# Fitting a nanobody to an acidic, aromatic surface

How does a binder grip a surface where acidic side chains lie among aromatic rings? Burying a charge costs it its surrounding water, while covering a ring takes a close fit. This is the problem posed by our target, an Immunity 22 family protein from Gammaproteobacteria. All structures here are computed, so every effect on binding is a prediction, not a measurement.

Target sequence: MIQCNSLTDLINLSIDKGDDLNCWIYTNISTWNNSPSSAKFFFIDEDEVYDMADDEVYETENGGYLPLTLRELDLYPWFESGTLVGVIENASITQAPGQNEVDRFIFAANYYREYDDFYDYPDTSA

Starting nanobody: QVQLVESGGGLVQVGGSLRLSCVVSGSISTLQEMGWYRQAPGKRREMVADISSNDRIKYAGSVKGRFTISRDNAKKTSYLQMNNVKPEDTGVYYCRLMQGGEYWGQGTQVTVSS

Predicted starting complex, target first:
């Protein structure tokens, strides 16, 4: 399991390793919706969770399992790790992002979650 | 409002074959991660097979080489082909969808008899 405590950490990790992680990213959806800069993100490998002892996991409201130590965080699946890499690449976001890139990331991520598709950025080559 | 409905469960003899289907309905455009899980009495639900949004597939070691997962996005359906079944494959089989949320079907019973 990997934890990112900021949008910058999330973006940097995703660019560096996101295609290799092959897992879901969990977050508190209320925090993401209301104050995305305050959200924390958890890359959770399901194989590791299902290998855990029964007293080390809890059953979520939807019937899945998460590590017991995370129960109070009200985590919900947010993005598959490879999908988020696609969002970052489509929005042309690079490592060590500035505030304009972070704002662009928030828009792009929310667009994908609403429409199940990448935002179609204008062609500026003309 | 996403709903998952499994079908194809039933009684099957040791060494036989069975095909499970999971149809997804509701307001979704494409299927992302889909999986099949099973639960024997008194045990926790365990992963059997999983297919990611980019078609990466995982199997539990106990079913590898005997079971095959597939997904048909046009039909919004996941399949589990169960070949050469064993008594330990008996259980309730559940379909799961991961797509901005976690969704489960009600399950279909598979019973392997000798």
């Amino acid at each position: 399991m990997i934890q990112c405590n900021s949008l910058t950490d999330l973006i940097n990790l995703s660019i560096d390793k996101g295609d290799d992680l092959n897992c879901w990213i969990y977050t508190n959806i209320s925090t993401w919706n209301n104050s995305p800069s305050s959200a924390k993100f958890f890359f959770i490998d399901e194989d590791e969770v299902y290998d855990m002892a029964d007293d080390e996991v809890y059953e979520t409201e939807n019937g899945g399992y998460l590590p017991l130590t995370l129960r109070e965080l009200d985590l919900y699946p947010w993005f598959e790790s490879g999908t988020l890499v696609g969002v970052i690449e489509n929005a042309s976001i690079t490592q060590a992002p500035g505030q304009n890139e972070v704002d662009r990331f928030i828009f792009a991520a929310n667009y994908y979650r609403e429409y199940d598709d990448f935002y179609d950025y204008p062609d500026t080559s003309a | 409002q996403v709903q998952l409905v499994e079908s194809g469960g039933g009684l099957v003899q040791v060494g036989g074959s069975l095909r499970l289907s999971c149809v997804v309905s509701g307001s979704i455009s494409t299927l992302q991660e889909m999986g099949w899980y099973r639960q024997a009495p008194g045990k926790r639900r365990e992963m059997v097979a999983d297919i990611s949004s980019n078609d990466r597939i995982k199997y539990a070691g106990s079913v590898k080489g005997r079971f095959t997962i597939s997904r048909d996005n046009a039909k919004k359906t996941s399949y589990l082909q169960m070949n050469n079944v064993k008594p330990e494959d008996t259980g309730v089989y559940y379909c799961r969808l991961m797509q901005g949320g976690e969704y489960w079907g009600q399950g279909t019973q598979v019973t392997v008899s000798s």

Numbering runs sequentially along each chain, without an antibody scheme. Substitutions are always in the binder, and each variant is built on and compared with the best design so far.

## 1. Positions 30 and 100

Do T30R in CDR1 and G100S in CDR3 make the binder stick better? Yes, predicted binding improves. T30 has no steady contact, whereas R30 forms a salt bridge with target D117. S100, like the glycine, only grazes the target. The new charge pair is the likelier cause, though neither substitution is tested alone. Both are kept.

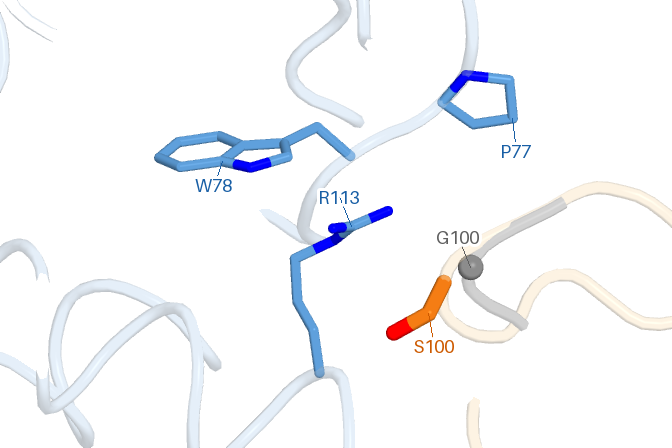
G100S near target P77, W78 and R113, with old side chains gray, new ones orange and target residues blue. These views use one predicted model apiece and draw its polar contacts as dashes; some don't hold up in repeat predictions, and the text doesn't count them.

## 2. Position 33 and the CDR3 loop

What affinity change is expected from E33R, Q99K, S100V and G101L? A large decrease. Binder E33 hydrogen-bonds to target W24 and lies near its acidic E46 and E80, so arginine looks reasonable. Yet no reliable complex emerges, and the cause cannot be traced to one substitution.

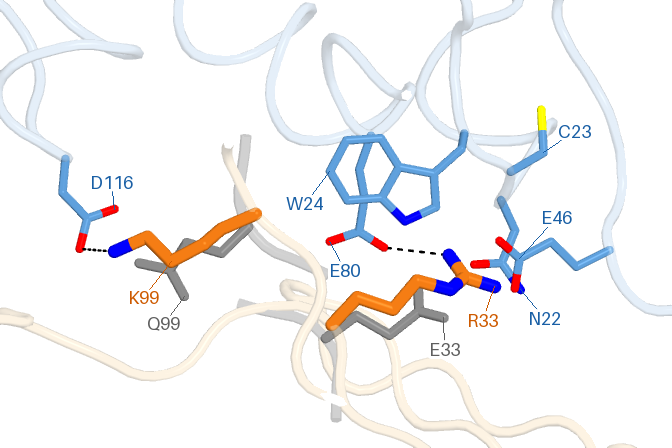
E33R and Q99K with target W24, E46, E80 and D116.

## 3. CDR1 and position 101

In which direction do S27T, I28Q, R30Y and G101R push predicted binding? Sharply downward. Binder S27 and I28 only brush target D116, but tyrosine cannot replace R30's salt bridge, and arginine adds bulk beside target P77. Either might matter; without a dependable pose, we cannot tell.

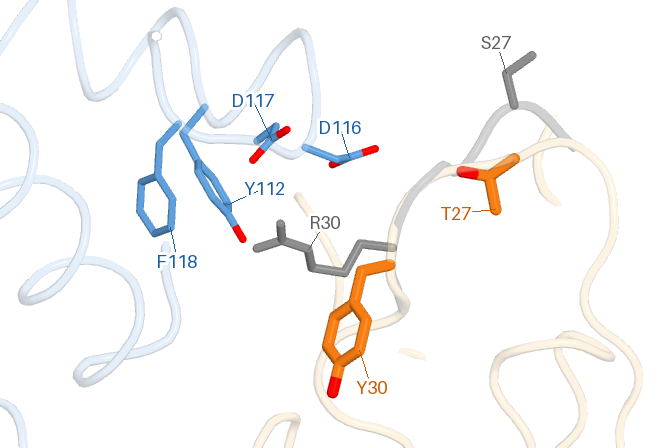
R30Y and S27T overlaid on the earlier pose, near target Y112, D116, D117 and F118.

## 4. Position 33

Is E33Q expected to enhance or reduce affinity? Neither. Glutamine keeps the hydrogen bond and packing against target W24 while removing a negative charge near target E46 and E80. That charge apparently costs little here, and the substitution is not adopted.

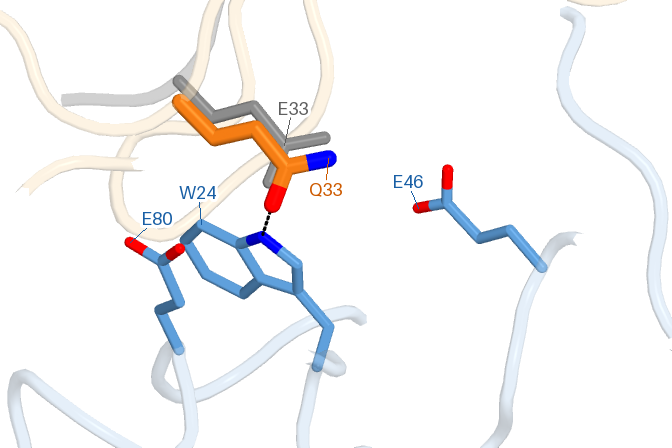
E33Q beside target W24, E46 and E80.

## 5. Positions 33, 52, 53 and 99

How is binding expected to fare with E33Q, S52L, S53T and Q99N? It likely improves. In CDR2, L52 lightly touches the target, and T53 preserves the hydrogen bond to target E80. N99 gains a hydrogen bond to target D116, and framework R45 now pairs with target E59. E33Q alone was neutral, so the others probably contribute. All four carry forward.

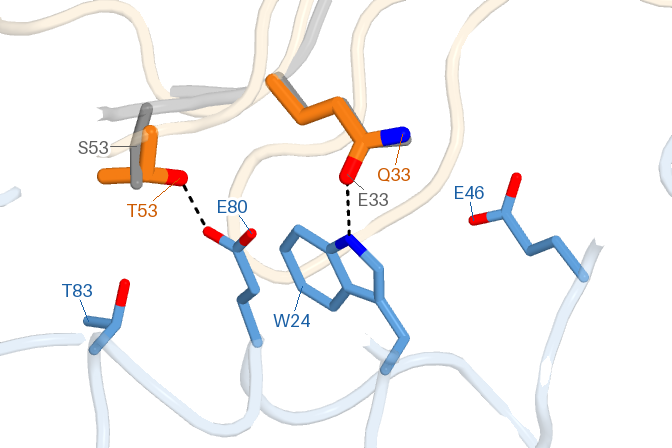
E33Q and S53T with target W24, E46, E80 and T83.

## 6. Positions 96 and 102

Do R96P and E102V in CDR3 tighten binding? No, it is predicted to be far weaker. Proline loses R96's salt bridge to target E46, and valine trades a hydrogen bond to the target's G64 backbone for packing on its N62. The lost charge pair is a plausible cause, but proline could also distort the loop's base.

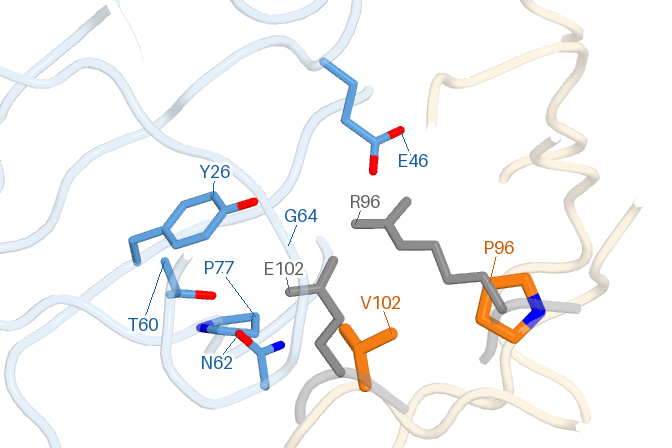
E102V and R96P with target E46, N62, G64 and P77.

## 7. Position 29

What affinity change is expected from S29Y? An increase. Serine hydrogen-bonds to the backbone of target Y115. Tyrosine instead packs on target Y115 and D116 while keeping the backbone hydrogen bond to D116, so covering this surface seems worthwhile. Binder R30 exchanges its salt bridge for a hydrogen bond to target Y112, and binder G101 gains a backbone hydrogen bond with target P77. Y29 stays.

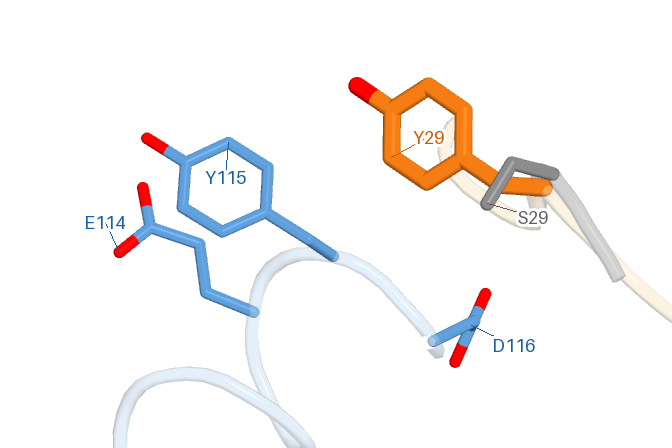
S29Y against target E114, Y115 and D116.

## 8. Positions 29 and 30

Which way do Y29S and R30S move predicted binding? Downward. Both serines hydrogen-bond to target D116, but the ring's packing and the arginine's reach to target Y112 disappear. Small polar groups apparently cannot make up for them.

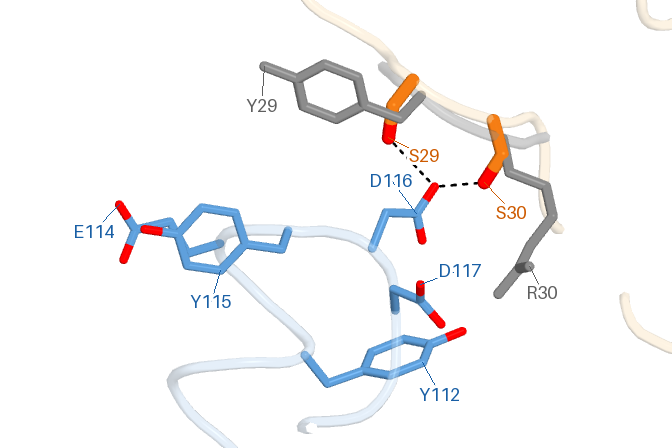
Y29S and R30S with target Y112, Y115, D116 and D117.

## 9. Position 101

Should we expect G101K to enhance or reduce affinity? To reduce it greatly. Lysine reaches target E114, but the backbone bond to target P77 is lost, the binder shifts, and its Y29 leaves target Y115. Glycine may provide a close approach or a backbone shape that lysine cannot.

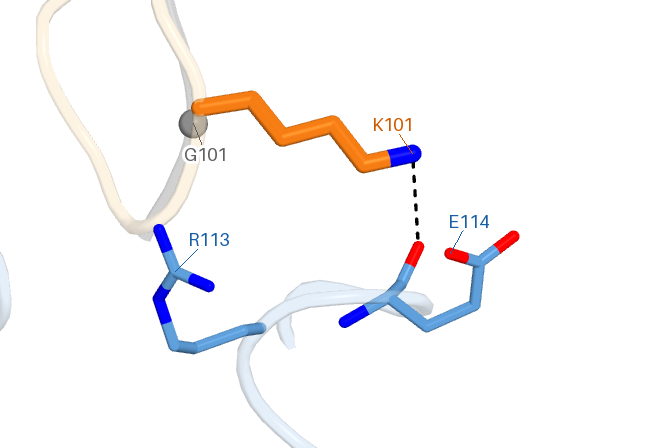
G101K near target R113 and E114, with the old binder overlaid on the new pose.

## 10. Position 98

How is M98L in CDR3 expected to compare with the best design so far? Binding is likely impaired. Both side chains pack on target W24 and P77, so the direct contacts do not explain the loss. Branched leucine may fit less comfortably than flexible methionine, as binder R30 and Q33 each lose a hydrogen bond.

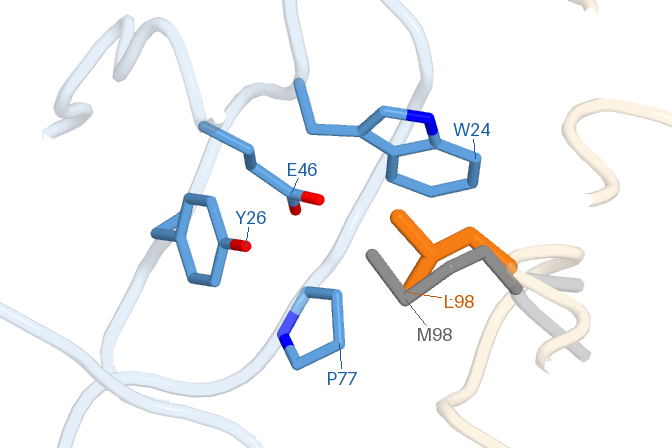
M98L with target W24, Y26, E46 and P77.

## 11. Positions 29 and 100

Do Y29D and S100T help the binder hold on? No, predicted binding weakens. Aspartate gives up the ring's packing and brings a negative charge toward target D116. Threonine adds packing on target F79 and Y112, but binder G101 loses its bond to target P77. Either substitution could be responsible.

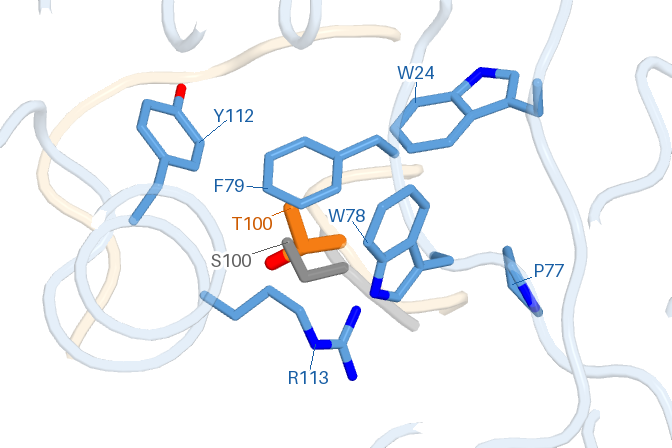
S100T with target P77, F79, Y112 and R113.

## 12. Positions 32, 53, 100 and 103

What should Q32N, T53R, S100D and Y103D do to affinity? A large decrease is predicted. N32 packs on target W24 and R53 forms a salt bridge with target E80, but D100 sits near the like charge of target D116, and D103 has no steady contact. The binder shifts and its Y29 loses its packing, suggesting that local gains cannot rescue a disturbed fit.

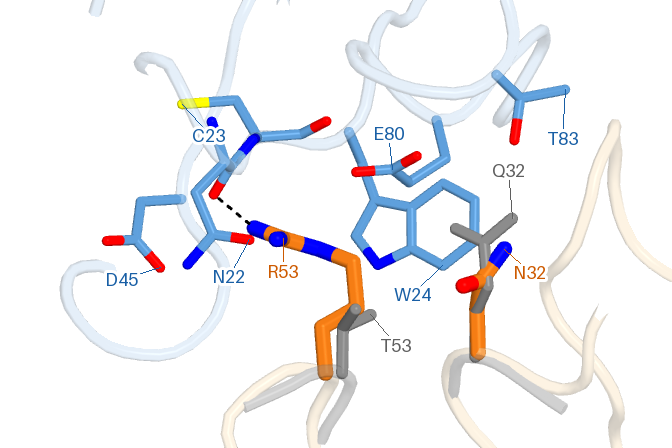
T53R and Q32N near target N22, W24 and E80, with the old binder overlaid on the new pose.

## 13. Positions 53, 99, 101 and 103

Where do T53N, N99Y, G101K and Y103D send predicted binding? Far downward. No trustworthy pose remains to show what replaces T53's packing on target E80 or G101's bond to target P77. G101K was very damaging alone and may suffice to explain this.

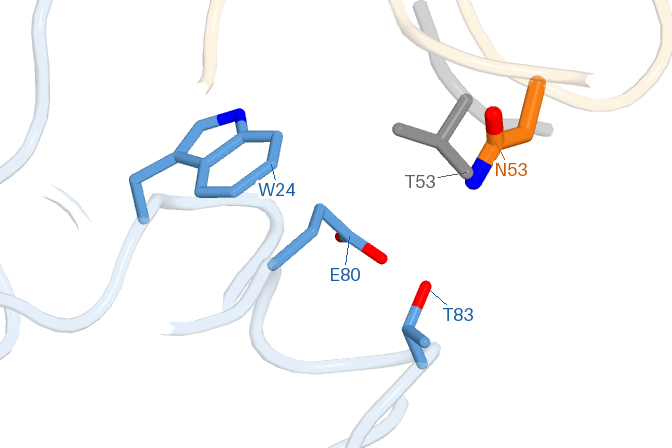
T53N overlaid on the earlier pose, near target W24, E80 and T83.

## 14. Position 100

Is S100Y expected to raise or lower affinity? To lower it greatly. Serine packs on target R113, and tyrosine adds target F79 and Y112. However, binder G101 again loses its bond to target P77. The ring may gain its contacts by displacing the loop.

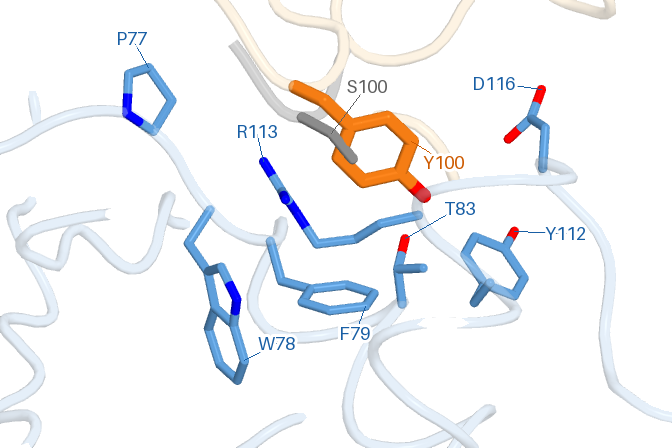
S100Y with target P77, F79, Y112 and R113.

## 15. Positions 58, 96, 100 and 101

What outcome is expected for K58Y, R96F, S100I and G101N? Binding is likely much impaired. The aromatic residues remove the charges that pair with target D47 and E46, while the other two enlarge the loop near target P77 and R113. The model finds no convincing complex, so these effects cannot be separated.

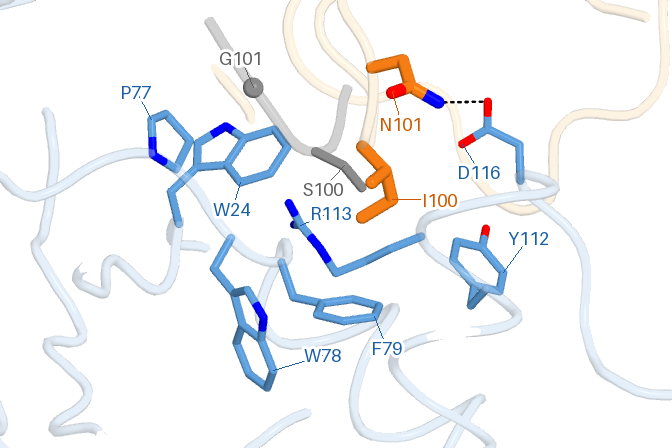
S100I and G101N with target P77, W78, F79 and R113.

## 16. Position 100

Does S100N make the binder stick better? No, predicted binding worsens. Asparagine keeps the packing on target R113 and adds a hydrogen bond to its backbone. Yet binder G101 loses its bond to target P77, as with threonine and tyrosine, suggesting that even modest extra bulk unsettles this loop.

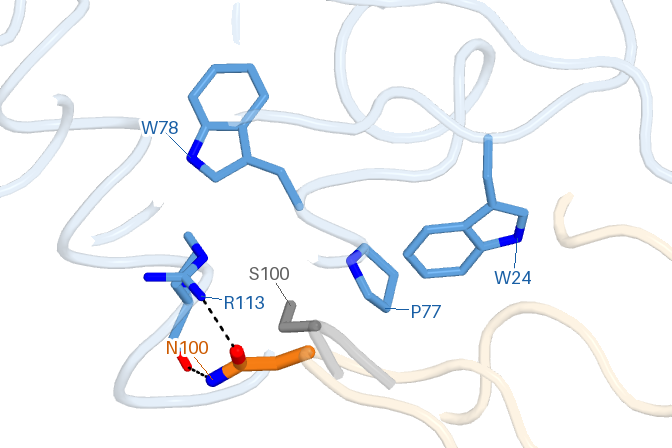
S100N with target W24, P77, W78 and R113.

## What this target wants

The best design overall is variant 7, carrying S29Y, T30R, E33Q, S52L, S53T, Q99N and G100S. It has a confidently modelled interface and is predicted to bind far better than the starting nanobody.

Final sequence: QVQLVESGGGLVQVGGSLRLSCVVSGSIYRLQQMGWYRQAPGKRREMVADILTNDRIKYAGSVKGRFTISRDNAKKTSYLQMNNVKPEDTGVYYCRLMNSGEYWGQGTQVTVSS

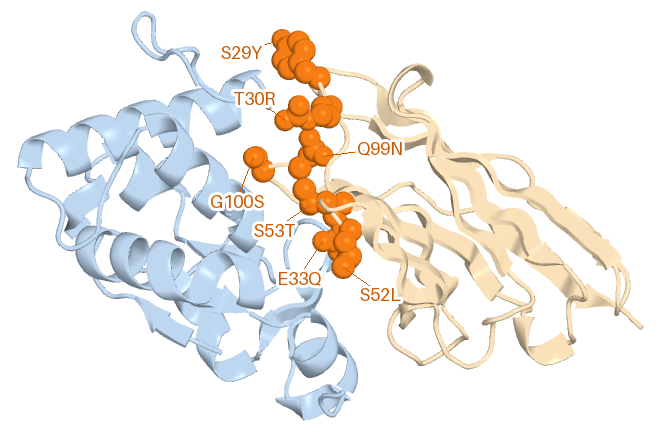
The final complex, with the target pale blue, the binder pale orange and changed side chains as orange spheres.

In CDR1, the predictions favor tyrosine at 29 over target Y115 and D116, and arginine at 30 reaching target Y112. Position 33 accepts glutamine or glutamate against target W24. In CDR3, they favor methionine at 98 on target W24 and P77, a small serine at 100, and glycine at 101, whose backbone bonds to target P77.

Positive side chains meet the acidic surface: binder R44, R45, K58 and R96 pair with target D54, E59, D47 and E46, respectively. Framework Y37 and W104 pack on target Y50 and G63. None of these binder residues is changed alone, so their individual worth is uncertain.

The predictions argue against enlarging positions 100 and 101, branching at 98, giving up the ring at 29, or stripping out existing charge pairs. They favor added contacts that leave the rest of the fit intact.